A lysine projects from one helix of the target, offering a hydrocarbon stem to pack against and a charged tip that can hydrogen-bond to a binder's backbone. The target is a HEAT repeat domain-containing protein from Actinomycetes, possibly a single domain of it, and its partner is a helical minibinder of 64 residues. Everything said here about structures, binding and outcomes is computed rather than measured.

Target: MTSVSMQDVRRVLEPEEPDYAAMSELGTESLPHLRTLLQGDDQMLASKSAYAASLLEGDQGQDVILSAARSDDPVLRVAAASAAANLPGSSATDVLLGLAADEDAGVRKVALSSIPPDVPKELVSRLQDAAAEAEDGTQRQ

Starting binder: SAEVERMIEEIWELAYQLPVPPYMATLFHLLKIKRIGKKDPEKAIKLLEEYREVVEKMIERFSQ

Folding the sequences together gives this model.
Amino acid sequence: MTSVSMQDVRRVLEPEEPDYAAMSELGTESLPHLRTLLQGDDQMLASKSAYAASLLEGDQGQDVILSAARSDDPVLRVAAASAAANLPGSSATDVLLGLAADEDAGVRKVALSSIPPDVPKELVSRLQDAAAEAEDGTQRQ
Amino acid sequence: SAEVERMIEEIWELAYQLPVPPYMATLFHLLKIKRIGKKDPEKAIKLLEEYREVVEKMIERFSQ
């Protein structure tokens, strides 16, 4: 009967090396707090919150991860890319399609490293091609 | 400060050459220095100068 507080979530995420395993114990009741932290001014907590959302059951944190993926802040977009590795393949693809073609080379790098094994080869090739096209465009500059 | 932000961007771009695990570690380290720079920009600049050398050494180690 104990509800999950913001303090419970912050206790997991604030340490330098968060105990991410504890996120599954907190469960989906943590989602309102993760959304709040994602929108806050602390980039480190926001990034950790995006990743932590991927550790919830199934794809229940996907809306948090997609919000991070659409951020103007490349730090948050990198966190979203990293988080995608923990999502079911179809949900991960929804997150990764834009991130693989991102303007930031670091975002593209992490996106390609975060493709779950259940993503079909055709989609993996599409993601790799999108990244190669984006890299070629930025390299000509 | 604009100088702190510029140095962070430069180091993060430099770190692109690293494998993903150390690349992510570099990012979080830069965010810690950014937090310091909110109150003490001169200290953050010194820490960033020192950390750039650490990143360059990591790149050499991973590039064989």

That lysine, target K109, hydrogen-bonds to the backbone of binder Y16 and L18. Binder W12, in the first helix, covers target P74, V75 and V78. Along the binder's second helix, V20, Y23, M24 and L27 meet a largely nonpolar surface that includes target V75, V78 and V110. Further on, L31 rests against target Q43 and M44, while K32 and R35 pair with target E16 and D42. Each step mutates the template, the best binder so far, and is judged against it.

W12->R outperforms the starting design by a wide margin in silico. Arginine gives up the tryptophan's contacts with target V75 and V78, keeps P74 and forms a salt bridge with D104. Binder Y16 also gains a hydrogen bond to D104, although some packing on target K109 and V75 is lost elsewhere. A long, positive side chain probably suits this spot because it can both lie along the proline and reach the carboxylate. R12 enters the template.

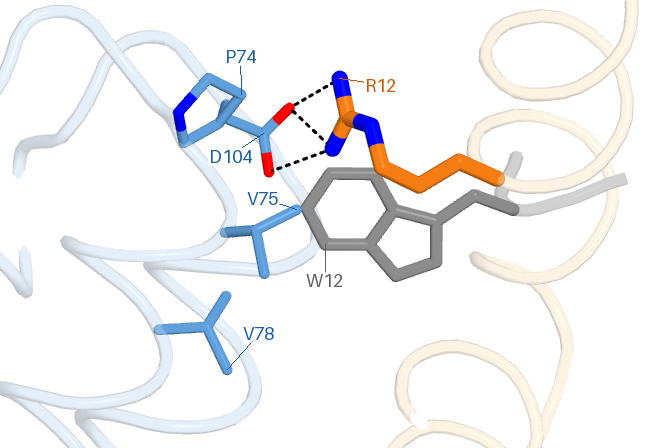
W12->R beside target P74, V75, V78 and D104, with the old side chain gray, the new one orange and target residues blue. Here and below, any dashes link polar atoms that lie close in one sampled model; the text counts only contacts that most of the models share.

M24->H is expected to reduce affinity sharply, and the binder can no longer be placed reliably. Methionine, in the second helix, lies against target V78 and V110, a greasy surface that a rigid, polar ring presumably fits poorly.

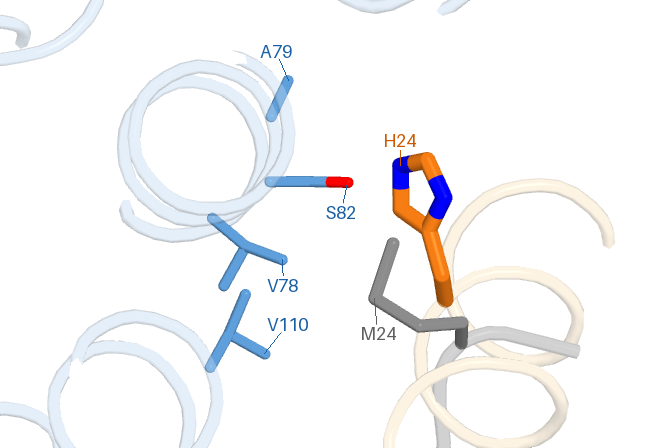
M24->H with target V78, A79, S82 and V110.

R12->H + Y16->V + V20->Q + L31->S underperforms badly in silico, with no dependable binding mode. The mutations remove the arginine that pairs with target D104, shrink its tyrosine neighbour, and put polar groups where V20 meets target V110 and L31 meets M44. Their individual effects cannot be separated.

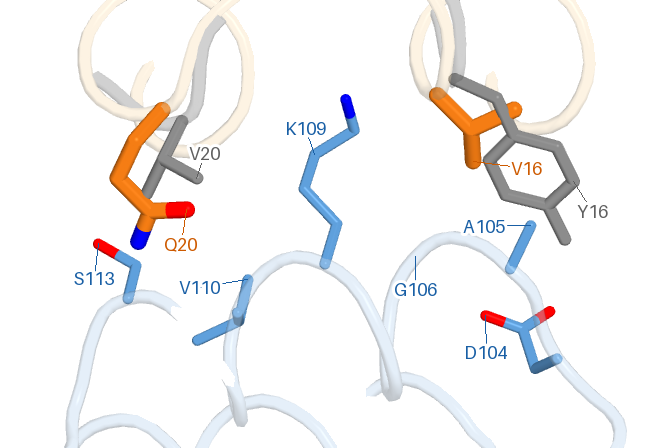
Y16->V and V20->Q laid onto the template's pose, near target D104, A105, G106, K109, V110 and S113.

With L31->I, predicted affinity falls steeply. Isoleucine still touches target Q43 and M44 but loses V75. Nearby, binder K34 loses its hydrogen bond to target Q43, and R35 its packing on M44. Branching closer to the backbone may unsettle this end of the helix in the present template.

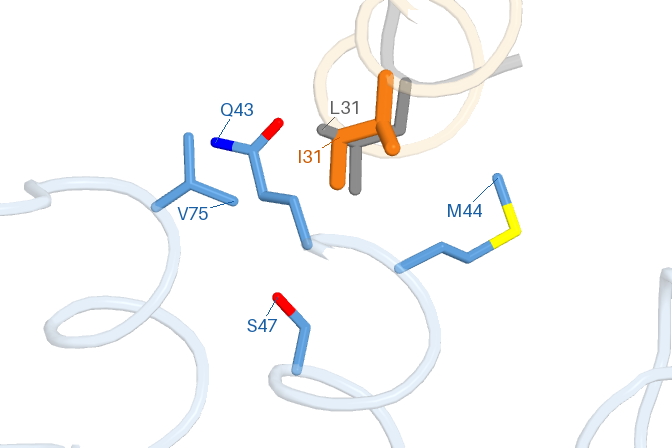
L31->I among target Q43, M44, S47 and V75.

L18->Y also strongly underperforms in silico. This loop residue binds target K109 through its backbone, and that bond survives. Binder E9 comes close to target D104, an unfavorable pairing of negative charges, but the tyrosine's own contacts do not explain the loss.

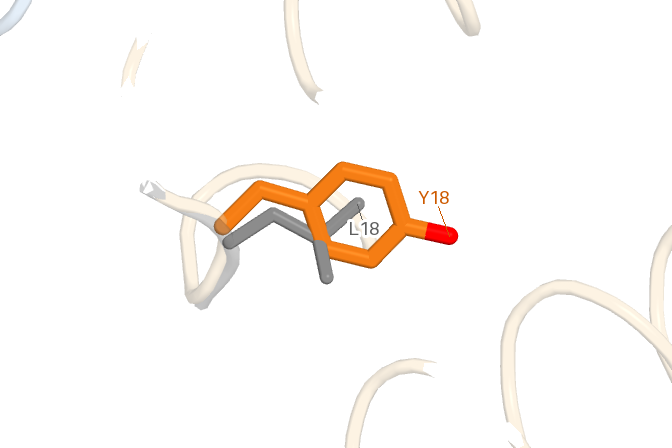
L18->Y, with no target residue near enough to draw.

Y23->R + L31->D + K34->G + K38->R is expected to reduce affinity greatly and yields no trustworthy complex. In the template, Y23 covers target G106 and V110, L31 sits on Q43, M44 and V75, and K34 and K38 hydrogen-bond to Q43 and the D41 backbone. Charges on nonpolar surfaces and a glycine within a helix are all plausible liabilities, though none is tested alone.

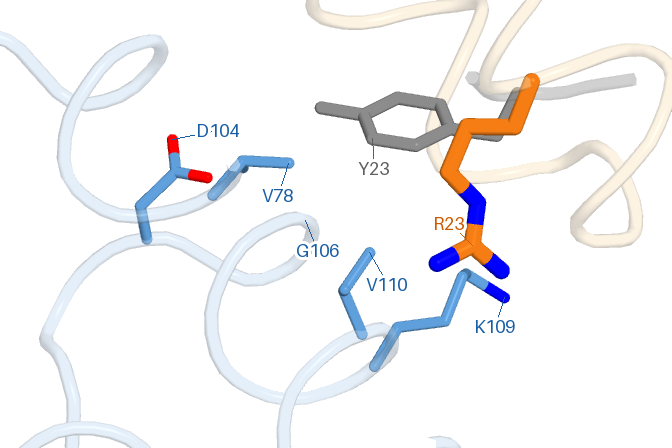
Y23->R laid onto the template's pose, near target V78, D104, G106, K109 and V110.

For L18->W, the prediction is again a large drop in affinity. The backbone bond to target K109 persists, and binder R35 even adds packing on target D42. The contacts offer no explanation, but leucine may help shape the loop in a way that aromatic rings cannot.

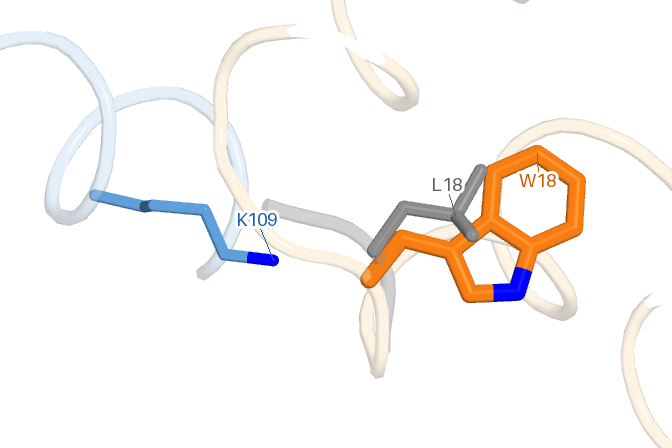
L18->W near target K109.

M24->A falls far short of the template in silico, leaving the binder's position uncertain. Alanine is nonpolar but probably too short to span target V78 and V110. Together with the histidine result, this suggests that the position needs both reach and hydrophobicity.

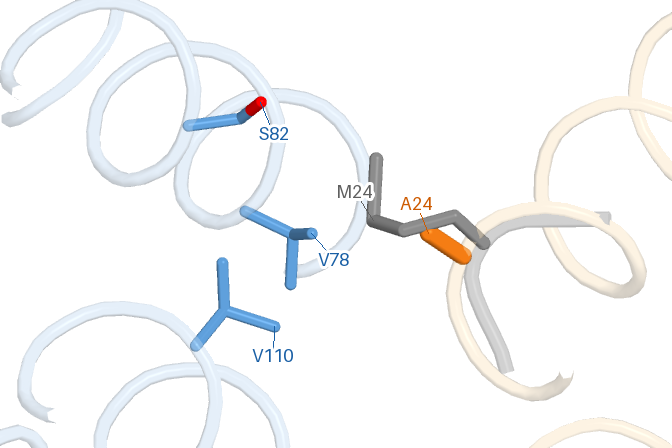
M24->A facing target V78, S82 and V110.

Y16->V is expected to enhance affinity. At the end of the first helix, valine keeps the packing on target A105 and the backbone bond to K109, while giving up G106 and the tyrosine's contacts with D104, hydrogen bond included. Binder F28 gains target K48, and V20 loses V110. The tyrosine's hydrogen bond is evidently dispensable, and a compact side chain may settle more easily against this helix. V16 joins R12 in the template.

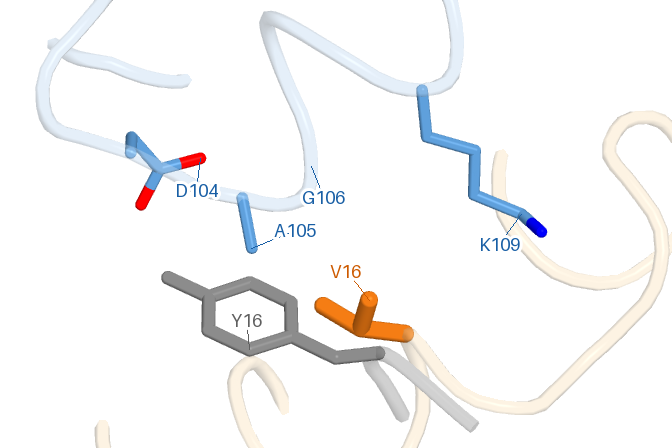
Y16->V beside target D104, A105, G106 and K109.

L18->E underperforms heavily in silico. Glutamate forms no salt bridge with target K109, and only the usual backbone bond remains. As with the aromatic replacements, the cause may lie in the binder's own loop.

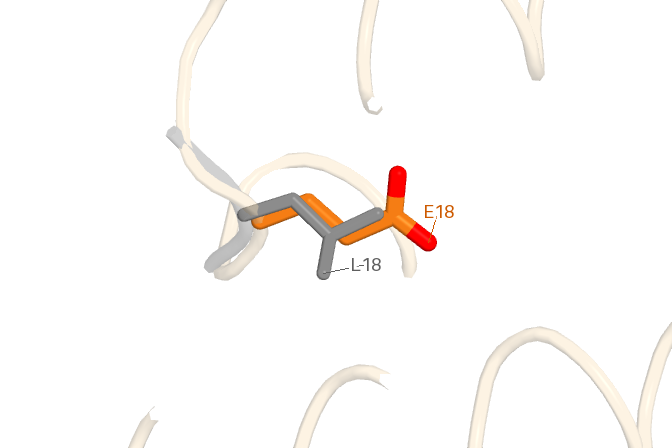
L18->E, with no target residue within drawing range.

L31->I, applied to the updated template, leaves predicted affinity essentially unchanged. Here leucine and isoleucine both touch target Q43 and M44, so there is no V75 contact to lose. Binder K34 again loses its bond to Q43, which makes that bond an unlikely explanation for the earlier penalty. The template keeps leucine.

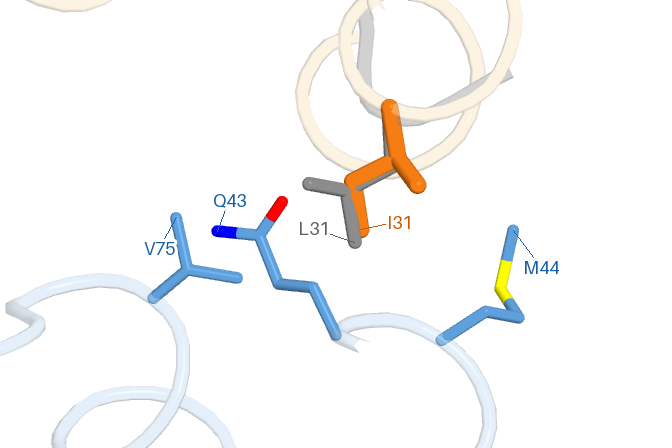
L31->I next to target Q43, M44 and V75.

Y51->F performs on a par with the template in silico. The position lies in the third helix, where neither ring makes lasting contact with the target, so removing the hydroxyl has little to disturb. It is not adopted at this step.

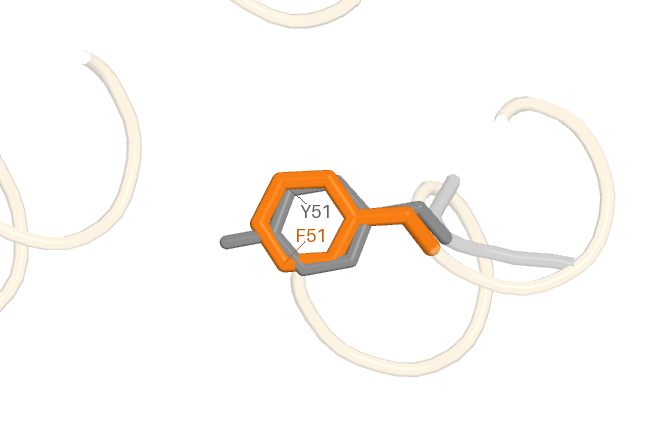
Y51->F, with no target residue close enough to show.

M24->E + L27->I + K34->Y + K38->Q is expected to reduce affinity substantially. E24 exchanges packing on target V78 and V110 for a hydrogen bond to S82, and I27 touches V75 instead of V78. Y34 merely grazes target Q43, Q38 makes no stable contact, and binder V20 regains V110. The lost cover of V78 is a reasonable suspect, consistent with the other mutations at position 24, but it is not isolated.

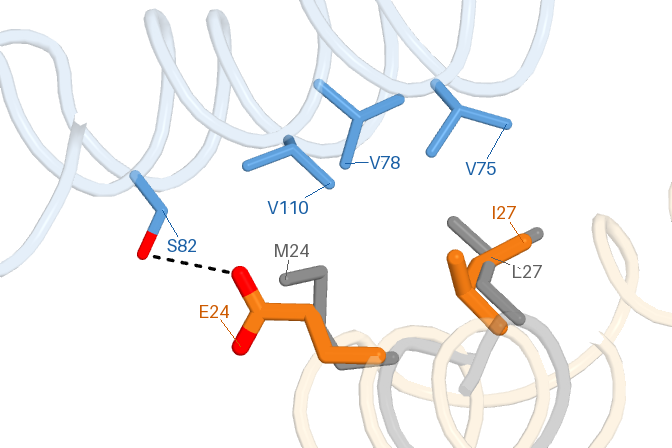
M24->E and L27->I with target V75, V78, S82 and V110.

R12->Q + V16->I + P19->Q + R35->P lags far behind in silico. The salt bridges from R12 to target D104 and from R35 to D42 both disappear. I16 adds contact with target G106, while Q19, like the loop proline it replaces, only brushes K109. Lost charge pairing and a proline in the second helix could each contribute.

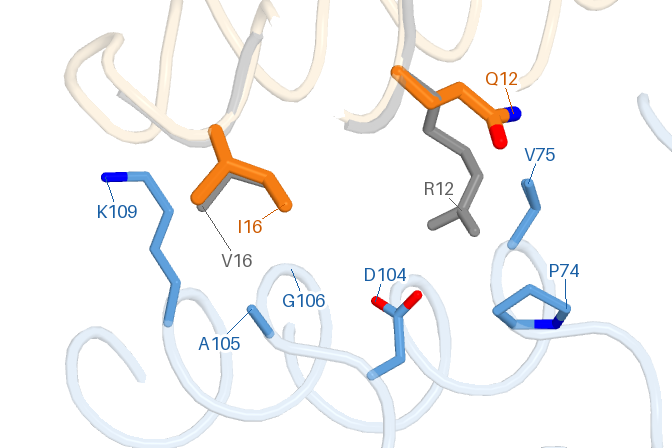
V16->I and R12->Q near target P74, V75, D104, A105, G106 and K109.

A2->S + V16->Y + V20->I + L31->A brings a large fall in predicted affinity. Position 2 stays clear of the target, Y16 regains target G106, I20 adds V110, and A31 still touches Q43 and M44. Elsewhere, binder M24, F28 and K34 lose contacts, while K38 bonds to the target D41 backbone. Restoring tyrosine undoes an earlier gain, and alanine probably fills less of the space at M44, but the blame cannot be apportioned.

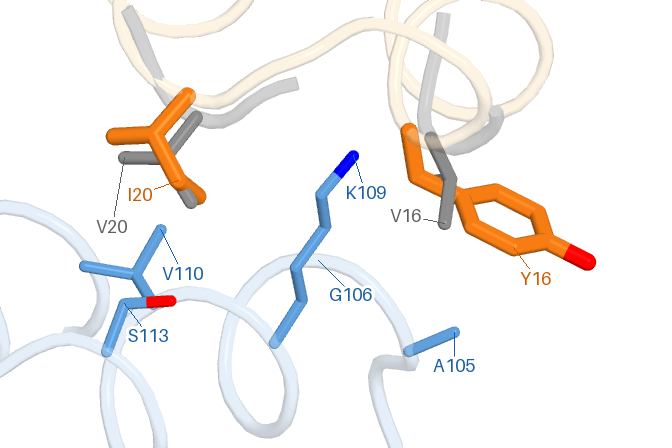
V16->Y and V20->I against target A105, G106, K109, V110 and S113.

R12->N + V16->Y + K32->H + K34->N underperforms severely in silico, with no convincing placement on the target. Besides restoring the bulky tyrosine, it replaces the binder residues that pair with target D104 and E16 and hydrogen-bond to Q43. The shorter, largely neutral replacements are unlikely to maintain those links.

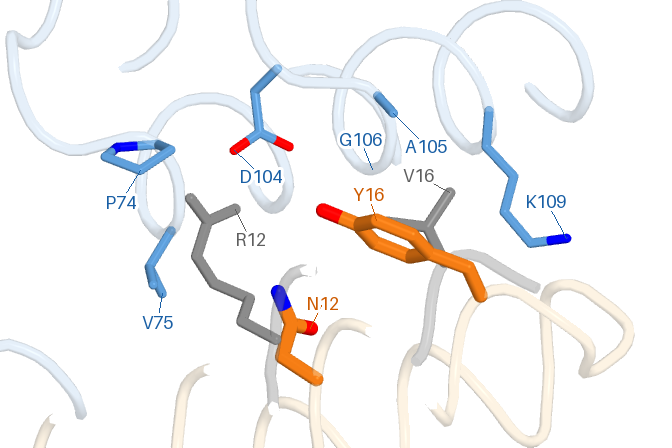
V16->Y and R12->N with target P74, V75, D104, A105, G106 and K109.

A25->K + F28->I + L31->I + Y51->F outperforms the template in silico. I31 now reaches target V75 as well as Q43 and M44, although K34 again loses its hydrogen bond. I28 gives up the phenylalanine's packing on target K48 and only skims M44, while K25 and F51 make no persistent target contact. Since L31->I and Y51->F are each neutral alone on this template, the gain presumably involves position 25, position 28 or the combination. All four are retained.

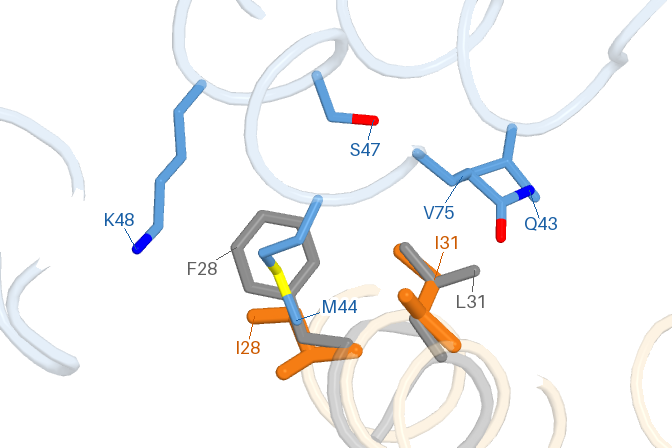
L31->I and F28->I near target Q43, M44, S47, K48 and V75.

This design, W12->R + Y16->V + A25->K + F28->I + L31->I + Y51->F, is the best overall. It far outperforms the starting binder in silico, and its interface is predicted with confidence.

Final binder: SAEVERMIEEIRELAVQLPVPPYMKTLIHLIKIKRIGKKDPEKAIKLLEEFREVVEKMIERFSQ

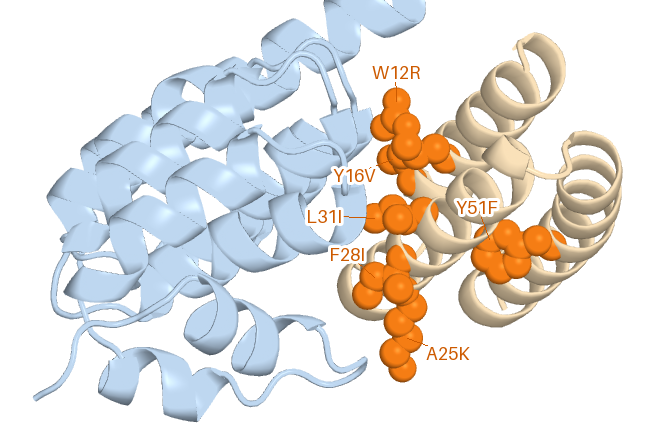
The final complex, with the target pale blue, the binder pale orange and side chains that differ from the start as orange spheres.

Against this target, the predictions favor a nonpolar centre flanked by positive charges. Binder position 12 does best as an arginine that lies on target P74 and pairs with D104. At the other end, K32 and R35 meet target E16 and D42, though neither is tested alone. A compact valine is preferred to tyrosine at position 16, and leucine to aromatic or acidic residues at position 18, with both backbones bonded to target K109.

In the centre, the favored design keeps methionine at position 24 over target V78, supported by L27, with V20 on target K109 and S113 and Y23 on G106 and V110. Position 31 suits leucine or, depending on its surroundings, isoleucine against target Q43 and M44. The predictions argue against shortening M24, placing polar groups on the nonpolar centre, or giving up the flanking salt bridges, whereas the hydrogen bonds from the Y16 and K34 side chains can be spared.